Designing an antibody Fv against a Micromonosporaceae flavin reductase

The helical site on this Micromonosporaceae flavin reductase posed a problem of mixed chemistry. Methionine, valine and isoleucine lay beside glutamate and arginine, so a binder had to cover nonpolar surface without stranding charges away from water or a polar partner.

Target sequence, possibly one domain of the protein: MTGLDDVLHVPVRPVWSCSGCGPQVDWPCGYARAELTANLDPISRSMYAAERMVEAIADLPDEATPGDLFTRFLAWTRRAAR

Starting Fv: VH: QVQLQESGPGLVKPSETLSLTCTVSGFSISFQFLHWVRQAPGKGLEWLGVIFLEILITYNTPFTSRLTISVDTSKNQFSLKLSSVTAADTAVYYCARTGAMAFDHWGQGTLVTVSS VL: EIVLTQSPDFQSVTPKEKVTITCRASQSVLKNLHWYQQKPDQSPKLLIKHASTLESGIPSRFSGSGSGTDFTLTINSLEAEDAATYYCQQGFSYPRTFGQGTKLEIK

Structure prediction before any mutation:
Amino acid sequence: MTGLDDVLHVPVRPVWSCSGCGPQVDWPCGYARAELTANLDPISRSMYAAERMVEAIADLPDEATPGDLFTRFLAWTRRAAR
Amino acid sequence: QVQLQESGPGLVKPSETLSLTCTVSGFSISFQFLHWVRQAPGKGLEWLGVIFLEILITYNTPFTSRLTISVDTSKNQFSLKLSSVTAADTAVYYCARTGAMAFDHWGQGTLVTVSS
Amino acid sequence: EIVLTQSPDFQSVTPKEKVTITCRASQSVLKNLHWYQQKPDQSPKLLIKHASTLESGIPSRFSGSGSGTDFTLTINSLEAEDAATYYCQQGFSYPRTFGQGTKLEIK
Repeated sequence: MTGLDDVLHVPVRPVWSCSGCGPQVDWPCGYARAELTANLDPISRSMYAAERMVEAIADLPDEATPGDLFTRFLAWTRRAAR
Repeated sequence: QVQLQESGPGLVKPSETLSLTCTVSGFSISFQFLHWVRQAPGKGLEWLGVIFLEILITYNTPFTSRLTISVDTSKNQFSLKLSSVTAADTAVYYCARTGAMAFDHWGQGTLVTVSS
Repeated sequence: EIVLTQSPDFQSVTPKEKVTITCRASQSVLKNLHWYQQKPDQSPKLLIKHASTLESGIPSRFSGSGSGTDFTLTINSLEAEDAATYYCQQGFSYPRTFGQGTKLEIK
């Protein structure tokens, strides 16, 4: 059964929660990470995540330490996948 | 008032290295996706590569062995070097930036001719 | 690599008529499809981003639609200044790719 797979897991700006998991779950959620991993090669995945991080920097200035946003948005994409 | 401008030699000899610089004003190149795109005379647009934060770099497949893109944040510039050029590399070269995955700002373009 | 195929390659058009240009992607790009106008000896200019969002400063006669693999750029009442070459571009994956272009001329 793939019930949750039918729900889009995209960022809700400006708070950057996950649209599919609800307002208490930060994007990228586990479903979003899985979908990006399945559909994008490693380079495209990291670039996509970096683009979202730049948007989030504009929306989340109180949380905008470079290290925190790098960890949230990019670090998970730079590990070996497969 | 975002502006990008290409500079460099307009004529390059075959087998040598084509070298271009894009000078940026109106924004800092930190946290920006910076691209090179070219267009052979009378032809369509060809994406060459992108750089972000000096750590994420990718090139279009035909260019992986010949192309280097780099940034100099202190000068607010990024550069292209294409080695071992031939007449097929004659084109107008554009630097460009993406905002939300679309190229929202382009340089004016510079023609580079590869000829003896 | 995602191939974008535009149609038509060329069109000669009467002013004030509606013009439709299509772009078909070899695989889904969701809404990550963008349209550019390029006049002779000029840089490309962004018209439409994310399939249907009009870029600031672009006349409202331009519109875009589509999702997935099939996209359309529409010029609802063509003006003489719209004579140009139009390109679609996908921002979904690397390498970034452009359609081959559609040249519009005025009759």

All structures and mutation effects were inferred from computational predictions, not measured. HC and LC mark the antibody's heavy and light chain residues, and unprefixed residues are the target's. Numbering is sequential along each chain. Each design was made from the baseline, the best design up to that point.

1. HC L56D was combined with LC F92G. The leucine, in CDR-H2, had rested against S46 and M47, and the phenylalanine, in CDR-L3, against L40. The prediction was a large regression from the baseline. No reliable pose emerged, so new contacts could not be assigned. Both mutations removed hydrophobic surface, a plausible cost that could not be apportioned between them.

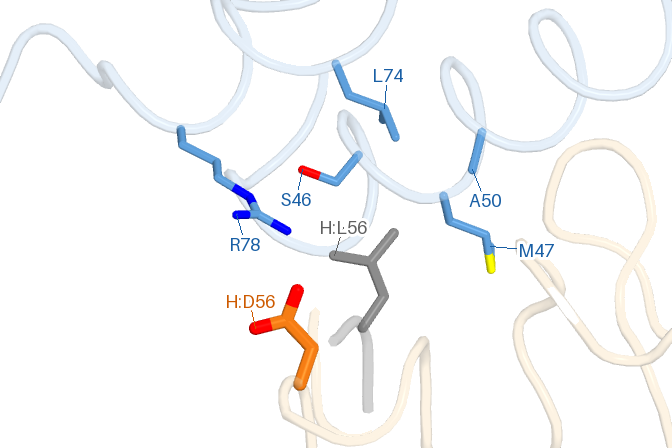
HC L56D, with the old side chain gray, the new one orange, and target residues S46, M47, A50, L74 and R78 blue. The close-ups each come from a single predicted structure, whose polar contacts are dashed; the description keeps to bonds found in a majority of the models.

2. HC T58L was paired with LC Y94I. The threonine had touched I43, while the tyrosine had lain against S44 and M47, with a hydrogen bond to E51 and a backbone hydrogen bond to S44. This variant looked like a worse binder than the baseline in the prediction and was dropped. Its placement was too uncertain for contacts to explain why.

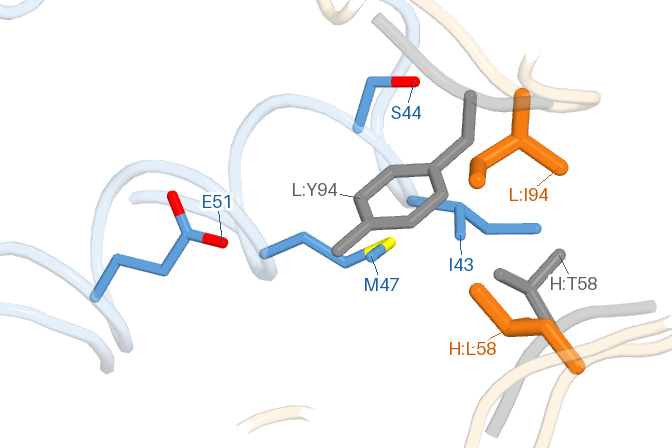
LC Y94I and HC T58L with target residues I43, S44, M47 and E51.

3. HC F31Y came with HC M101G. The phenylalanine, in CDR-H1, had covered M53, V54 and I57, and the methionine, in CDR-H3, had met Y48 and E51. Interaction was predicted to be favoured, and this became the baseline. The tyrosine kept V54 and I57, while the glycine only grazed E51. These reduced contacts did not explain the gain, though removing bulk beside a charged group may have helped.

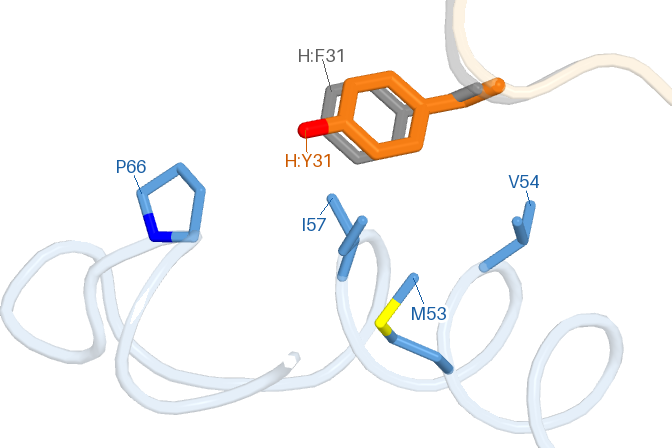
HC F31Y with target residues M53, V54, I57 and P66.

4. HC F33I replaced a CDR-H1 ring that lay across M47, A50, E51 and V54. The computed result was essentially no change, and the baseline stayed. Isoleucine retained all but V54, and HC F52 gained L74. An aliphatic side chain apparently could do much of the ring's work.

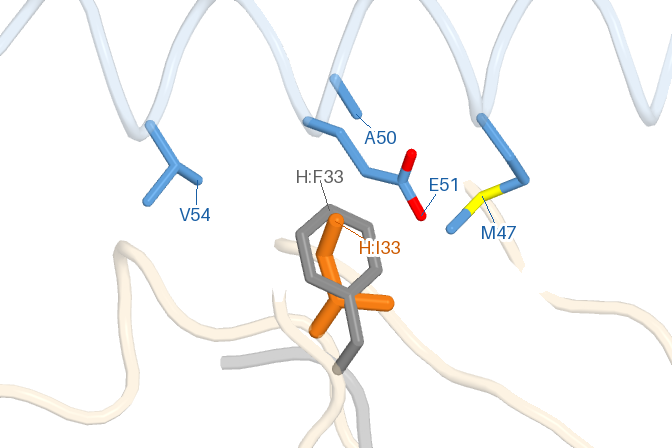
HC F33I with target residues M47, A50, E51 and V54.

5. LC Y94M changed a tyrosine that still contacted S44 and M47 but no longer hydrogen-bonded to E51. The modelled variant looked like a better binder and became the baseline. Methionine kept the backbone hydrogen bond to S44 and settled against I43 and M47, while LC F92 gained Y48. A flexible, unbranched chain probably fitted this nonpolar patch better than the ring.

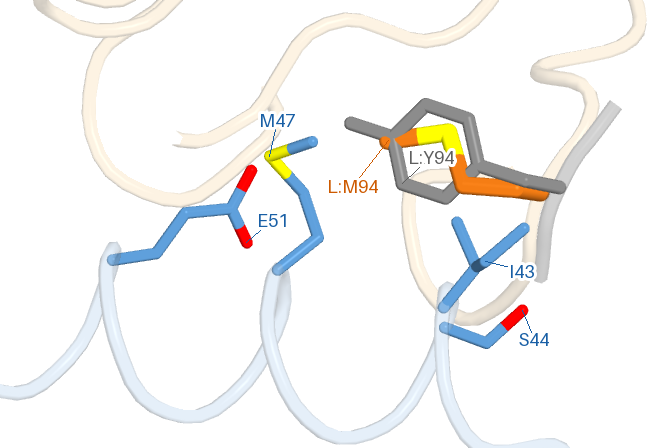
LC Y94M with target residues I43, S44, M47 and E51.

6. HC G99Y and HC G101D altered CDR-H3, where the first glycine had made no consistent contact and the second had brushed E51. Interaction was expected to be favoured, and both were carried forward. The tyrosine lay against V54 and E55. The aspartate formed a salt bridge with R52 and a backbone hydrogen bond to E51, despite their like charges. HC T98 and the HC A100 backbone also hydrogen-bonded to E51, which lost its salt bridge with LC R96. Added packing and polar pairing probably outweighed the repulsion, although neither mutation was tested alone.

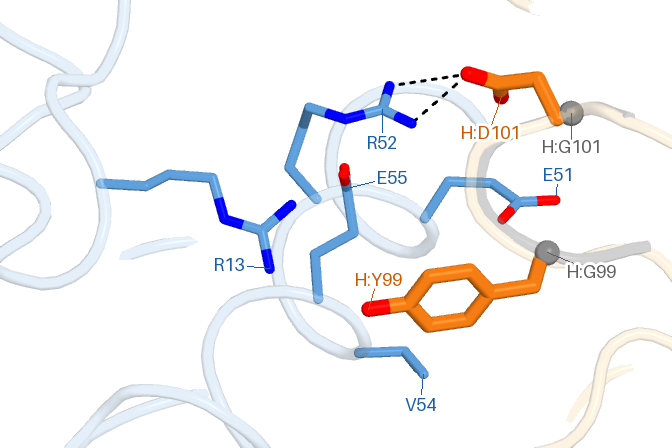
HC G101D and HC G99Y with target residues R13, E51, R52, V54 and E55.

7. HC I55Y accompanied HC A100Q. The isoleucine, in CDR-H2, had scarcely reached R78, while the alanine had touched E55 and bonded to E51 through its backbone. The prediction was a regression, so the baseline stood. The tyrosine met F70 and L74 and hydrogen-bonded to R78, and the glutamine hydrogen-bonded to E55. However, HC T98 lost its bond to E51, HC Y99 lost V54 and HC Y31 exchanged F70 for M53. The new contacts may have cost more valuable existing ones.

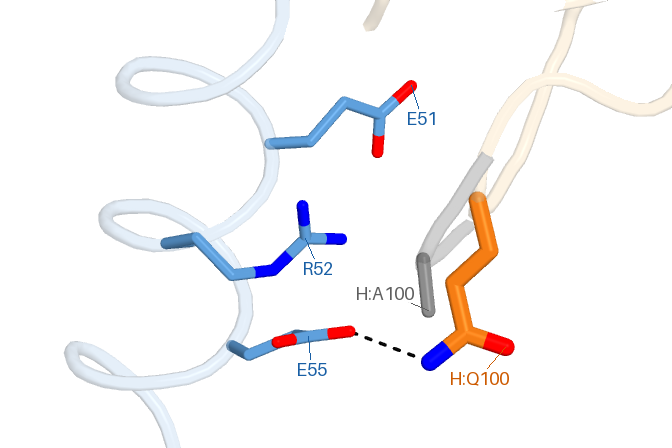
HC A100Q with target residues E51, R52 and E55.

8. HC F33L was combined with HC I55Y. The phenylalanine had spanned M47, A50, E51 and V54, and the isoleucine had grazed R78. As modelled, the variant looked like neither a better nor a worse binder, and it was not kept. Leucine held only A50 and E51. The tyrosine reached F70 and L74, but HC Y31 and HC L53 lost F70, so gains and losses may have cancelled.

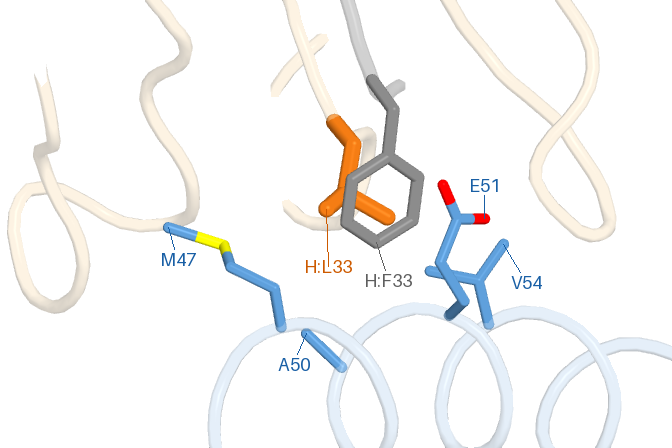
HC F33L with target residues M47, A50, E51 and V54.

9. HC F33H and LC F92V replaced the ring over M47, A50, E51 and V54 and the ring against L40 and Y48, respectively. Interaction was predicted to be largely unaffected, leaving the baseline in place. Histidine contacted A50 and E51 and hydrogen-bonded to the A50 backbone, while valine only skimmed L40 and S44. The new bond may have offset the thinner packing.

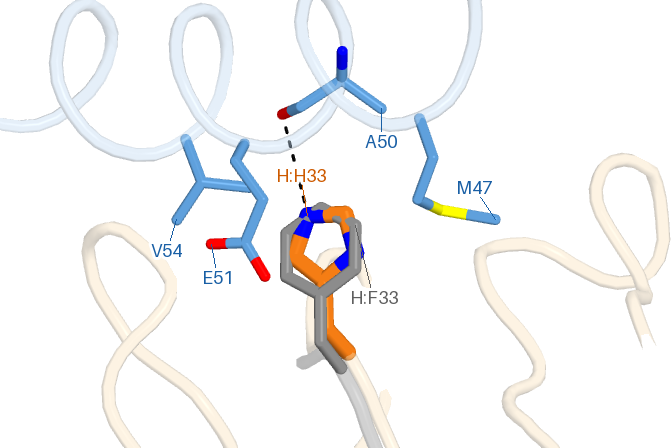
HC F33H with target residues M47, A50, E51 and V54.

10. HC T98R came with LC F92Y. The threonine had hydrogen-bonded to E51, and the phenylalanine had rested on L40 and Y48. The computed outcome was a regression, and both were discarded. The arginine and LC R96 formed salt bridges with E51, but the tyrosine kept only L40. HC Y99 lost E55, which now lay near the like charge of HC D101. A long arginine may have unsettled CDR-H3, though the light chain mutation could also have contributed.

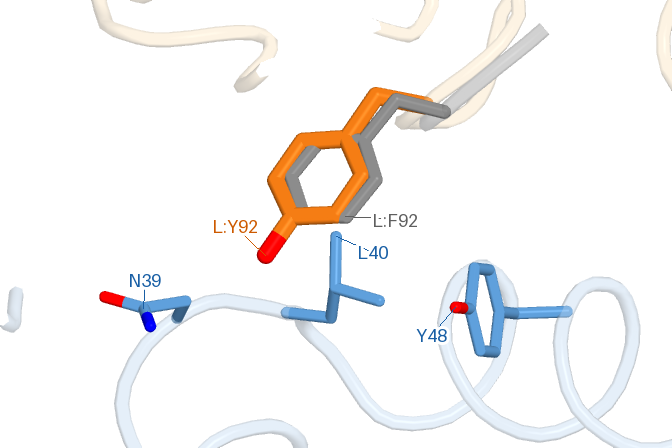
LC F92Y with target residues N39, L40 and Y48.

11. HC Y31V was paired with LC F92L. In this baseline the tyrosine had touched I57 and F70, and the phenylalanine L40 and Y48. Predicted binding looked neither better nor worse, so the baseline remained. Valine made only glancing contact with V54 and I57, whereas leucine retained L40 and Y48 and added L4. Either both rings were dispensable or a gain at one position masked a loss at the other.

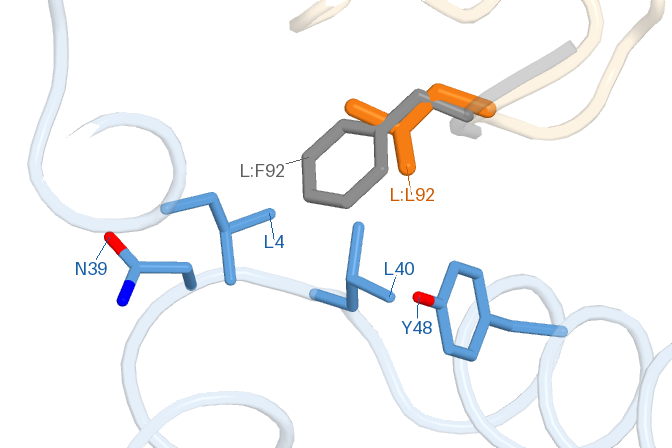
LC F92L with target residues L4, N39, L40 and Y48.

12. HC Y99N accompanied LC M94S. The tyrosine had covered V54 and E55, and the methionine I43, S44 and M47. Interaction was expected to be strongly disfavoured, and the pair was dropped. Asparagine found no stable contact, and serine held only S44, keeping the backbone hydrogen bond. These short polar side chains probably left nonpolar surface uncovered at both ends of the site.

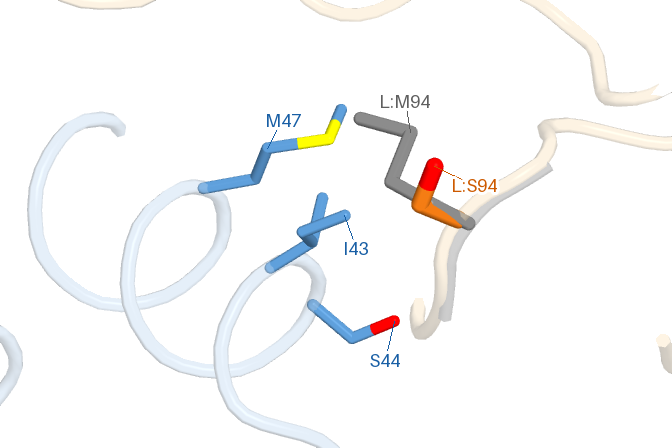
LC M94S with target residues I43, S44 and M47.

13. HC D101R was combined with LC M94Y. The aspartate had paired with R52 beside E51, and the methionine had contacted I43, S44 and M47. The prediction was a large regression from the baseline, which was retained. Arginine gained a salt bridge with E51 but brought positive charge near R52. The tyrosine touched only M47, without the backbone bond to S44. Repulsion from R52 and reversal of design 5 probably both mattered.

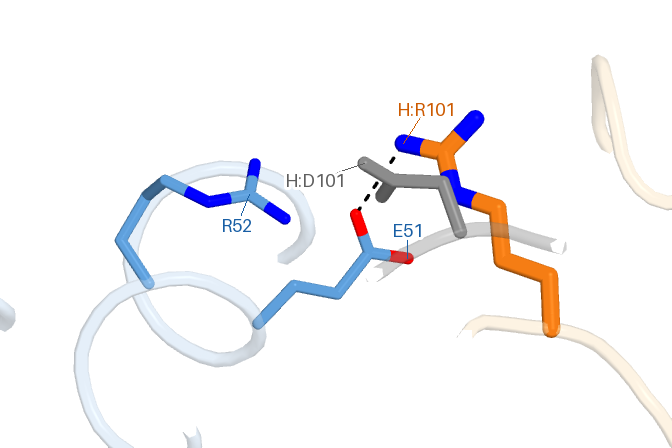
HC D101R with target residues E51 and R52.

14. HC F52L came with LC L30W. The phenylalanine, in CDR-H2, had pressed against A50, M53 and V54, while the leucine, in CDR-L1, had hardly reached M1. The modelled variant looked about as good a binder as the baseline and was not adopted. Tryptophan spread over E35, L36, N39 and Y48, but HC L52 only brushed A50 and V54. New packing at the edge may have compensated for a loss at the centre.

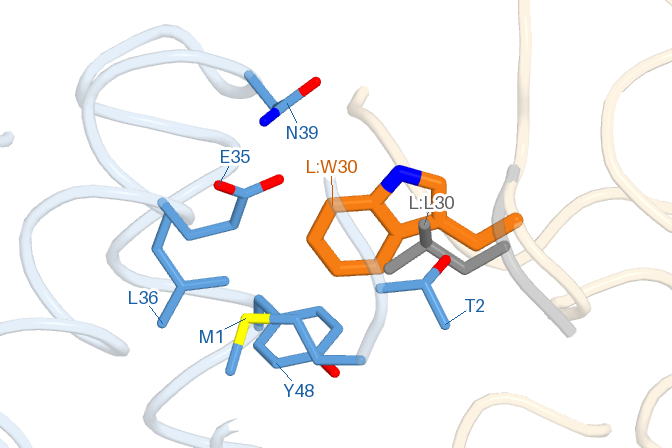
LC L30W with target residues M1, E35, L36, N39 and Y48.

15. HC L56F was paired with LC R96I. The leucine had lain against S46 and M47, and the arginine had lightly touched M47 and E51. Interaction was predicted to be strongly disfavoured, and the baseline stayed. No dependable pose was available to explain this. The ring may have crowded the helix, or the arginine may have helped balance nearby negative charge.

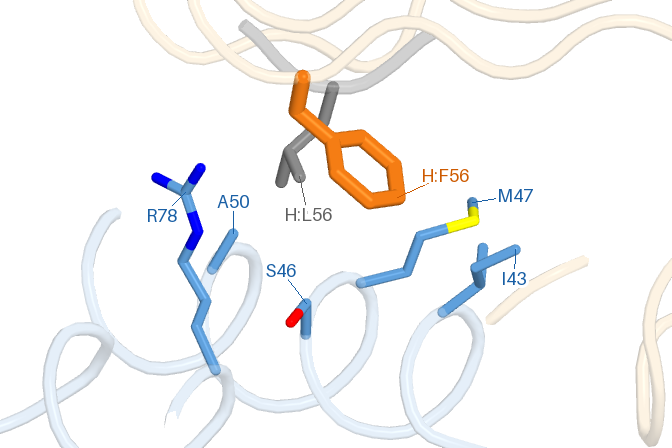
HC L56F with target residues I43, S46, M47, A50 and R78.

16. HC A100Q alone replaced the alanine that had touched E55 and made a backbone hydrogen bond to E51. The computed result was a regression, and it was not kept. Glutamine preserved that bond and added one to E55, but HC D101 lost its salt bridge with R52, and HC Y31 and HC L53 lost F70. The larger side chain probably disturbed the surrounding fit, which could also account for design 7.

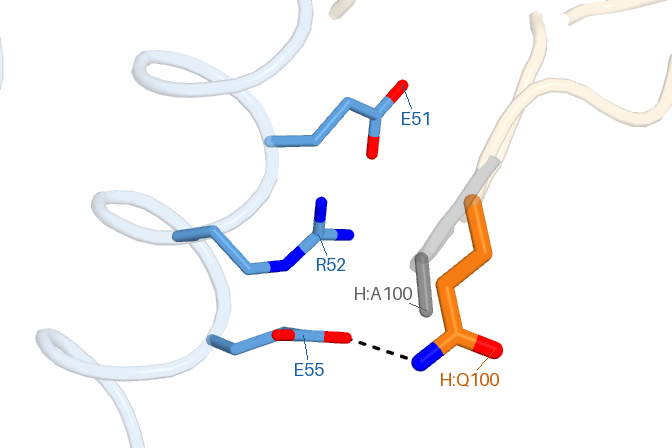
HC A100Q with target residues E51, R52 and E55.

The best design overall was design 6, carrying HC F31Y, HC G99Y, HC M101D (by way of glycine) and LC Y94M. It was predicted to be a far better binder than the start, with a confidently modelled interface.

Final Fv: VH: QVQLQESGPGLVKPSETLSLTCTVSGFSISYQFLHWVRQAPGKGLEWLGVIFLEILITYNTPFTSRLTISVDTSKNQFSLKLSSVTAADTAVYYCARTYADAFDHWGQGTLVTVSS VL: EIVLTQSPDFQSVTPKEKVTITCRASQSVLKNLHWYQQKPDQSPKLLIKHASTLESGIPSRFSGSGSGTDFTLTINSLEAEDAATYYCQQGFSMPRTFGQGTKLEIK

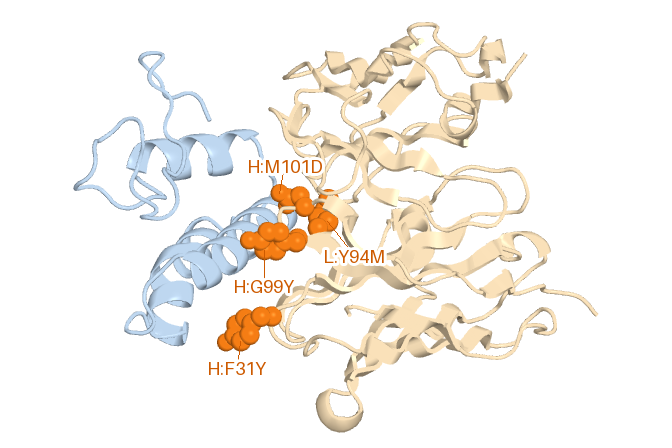
The whole final complex, with the target pale blue, the binder pale orange and side chains that differ from the start as orange spheres.

The predictions favoured nonpolar cover along the target from I43 to I57. Flexible LC M94 suited I43 and M47, with HC L56 and HC T58 also covering that end, while aromatic HC F33, HC F52, HC Y99 and HC Y31 continued the cover towards I57. LC F92 met L40 and Y48. HC position 33 accepted isoleucine, and smaller hydrophobic residues were tolerated at HC positions 31 and 52 and LC position 92, though these were tested only in pairs.

At the charged patch, the predictions favoured compact CDR-H3 residues: threonine at HC 98 and alanine at HC 100 hydrogen-bonding to E51, and aspartate at HC 101 pairing with R52. They argued against glutamine at HC 100. On the less certain evidence of paired mutations, they also argued against arginine at HC 98 or HC 101, short polar residues at HC 99 and LC 94, aspartate or phenylalanine at HC 56, and isoleucine at LC 96. An extra hydrogen bond or salt bridge brought no predicted benefit when this CDR-H3 network was disturbed along with it.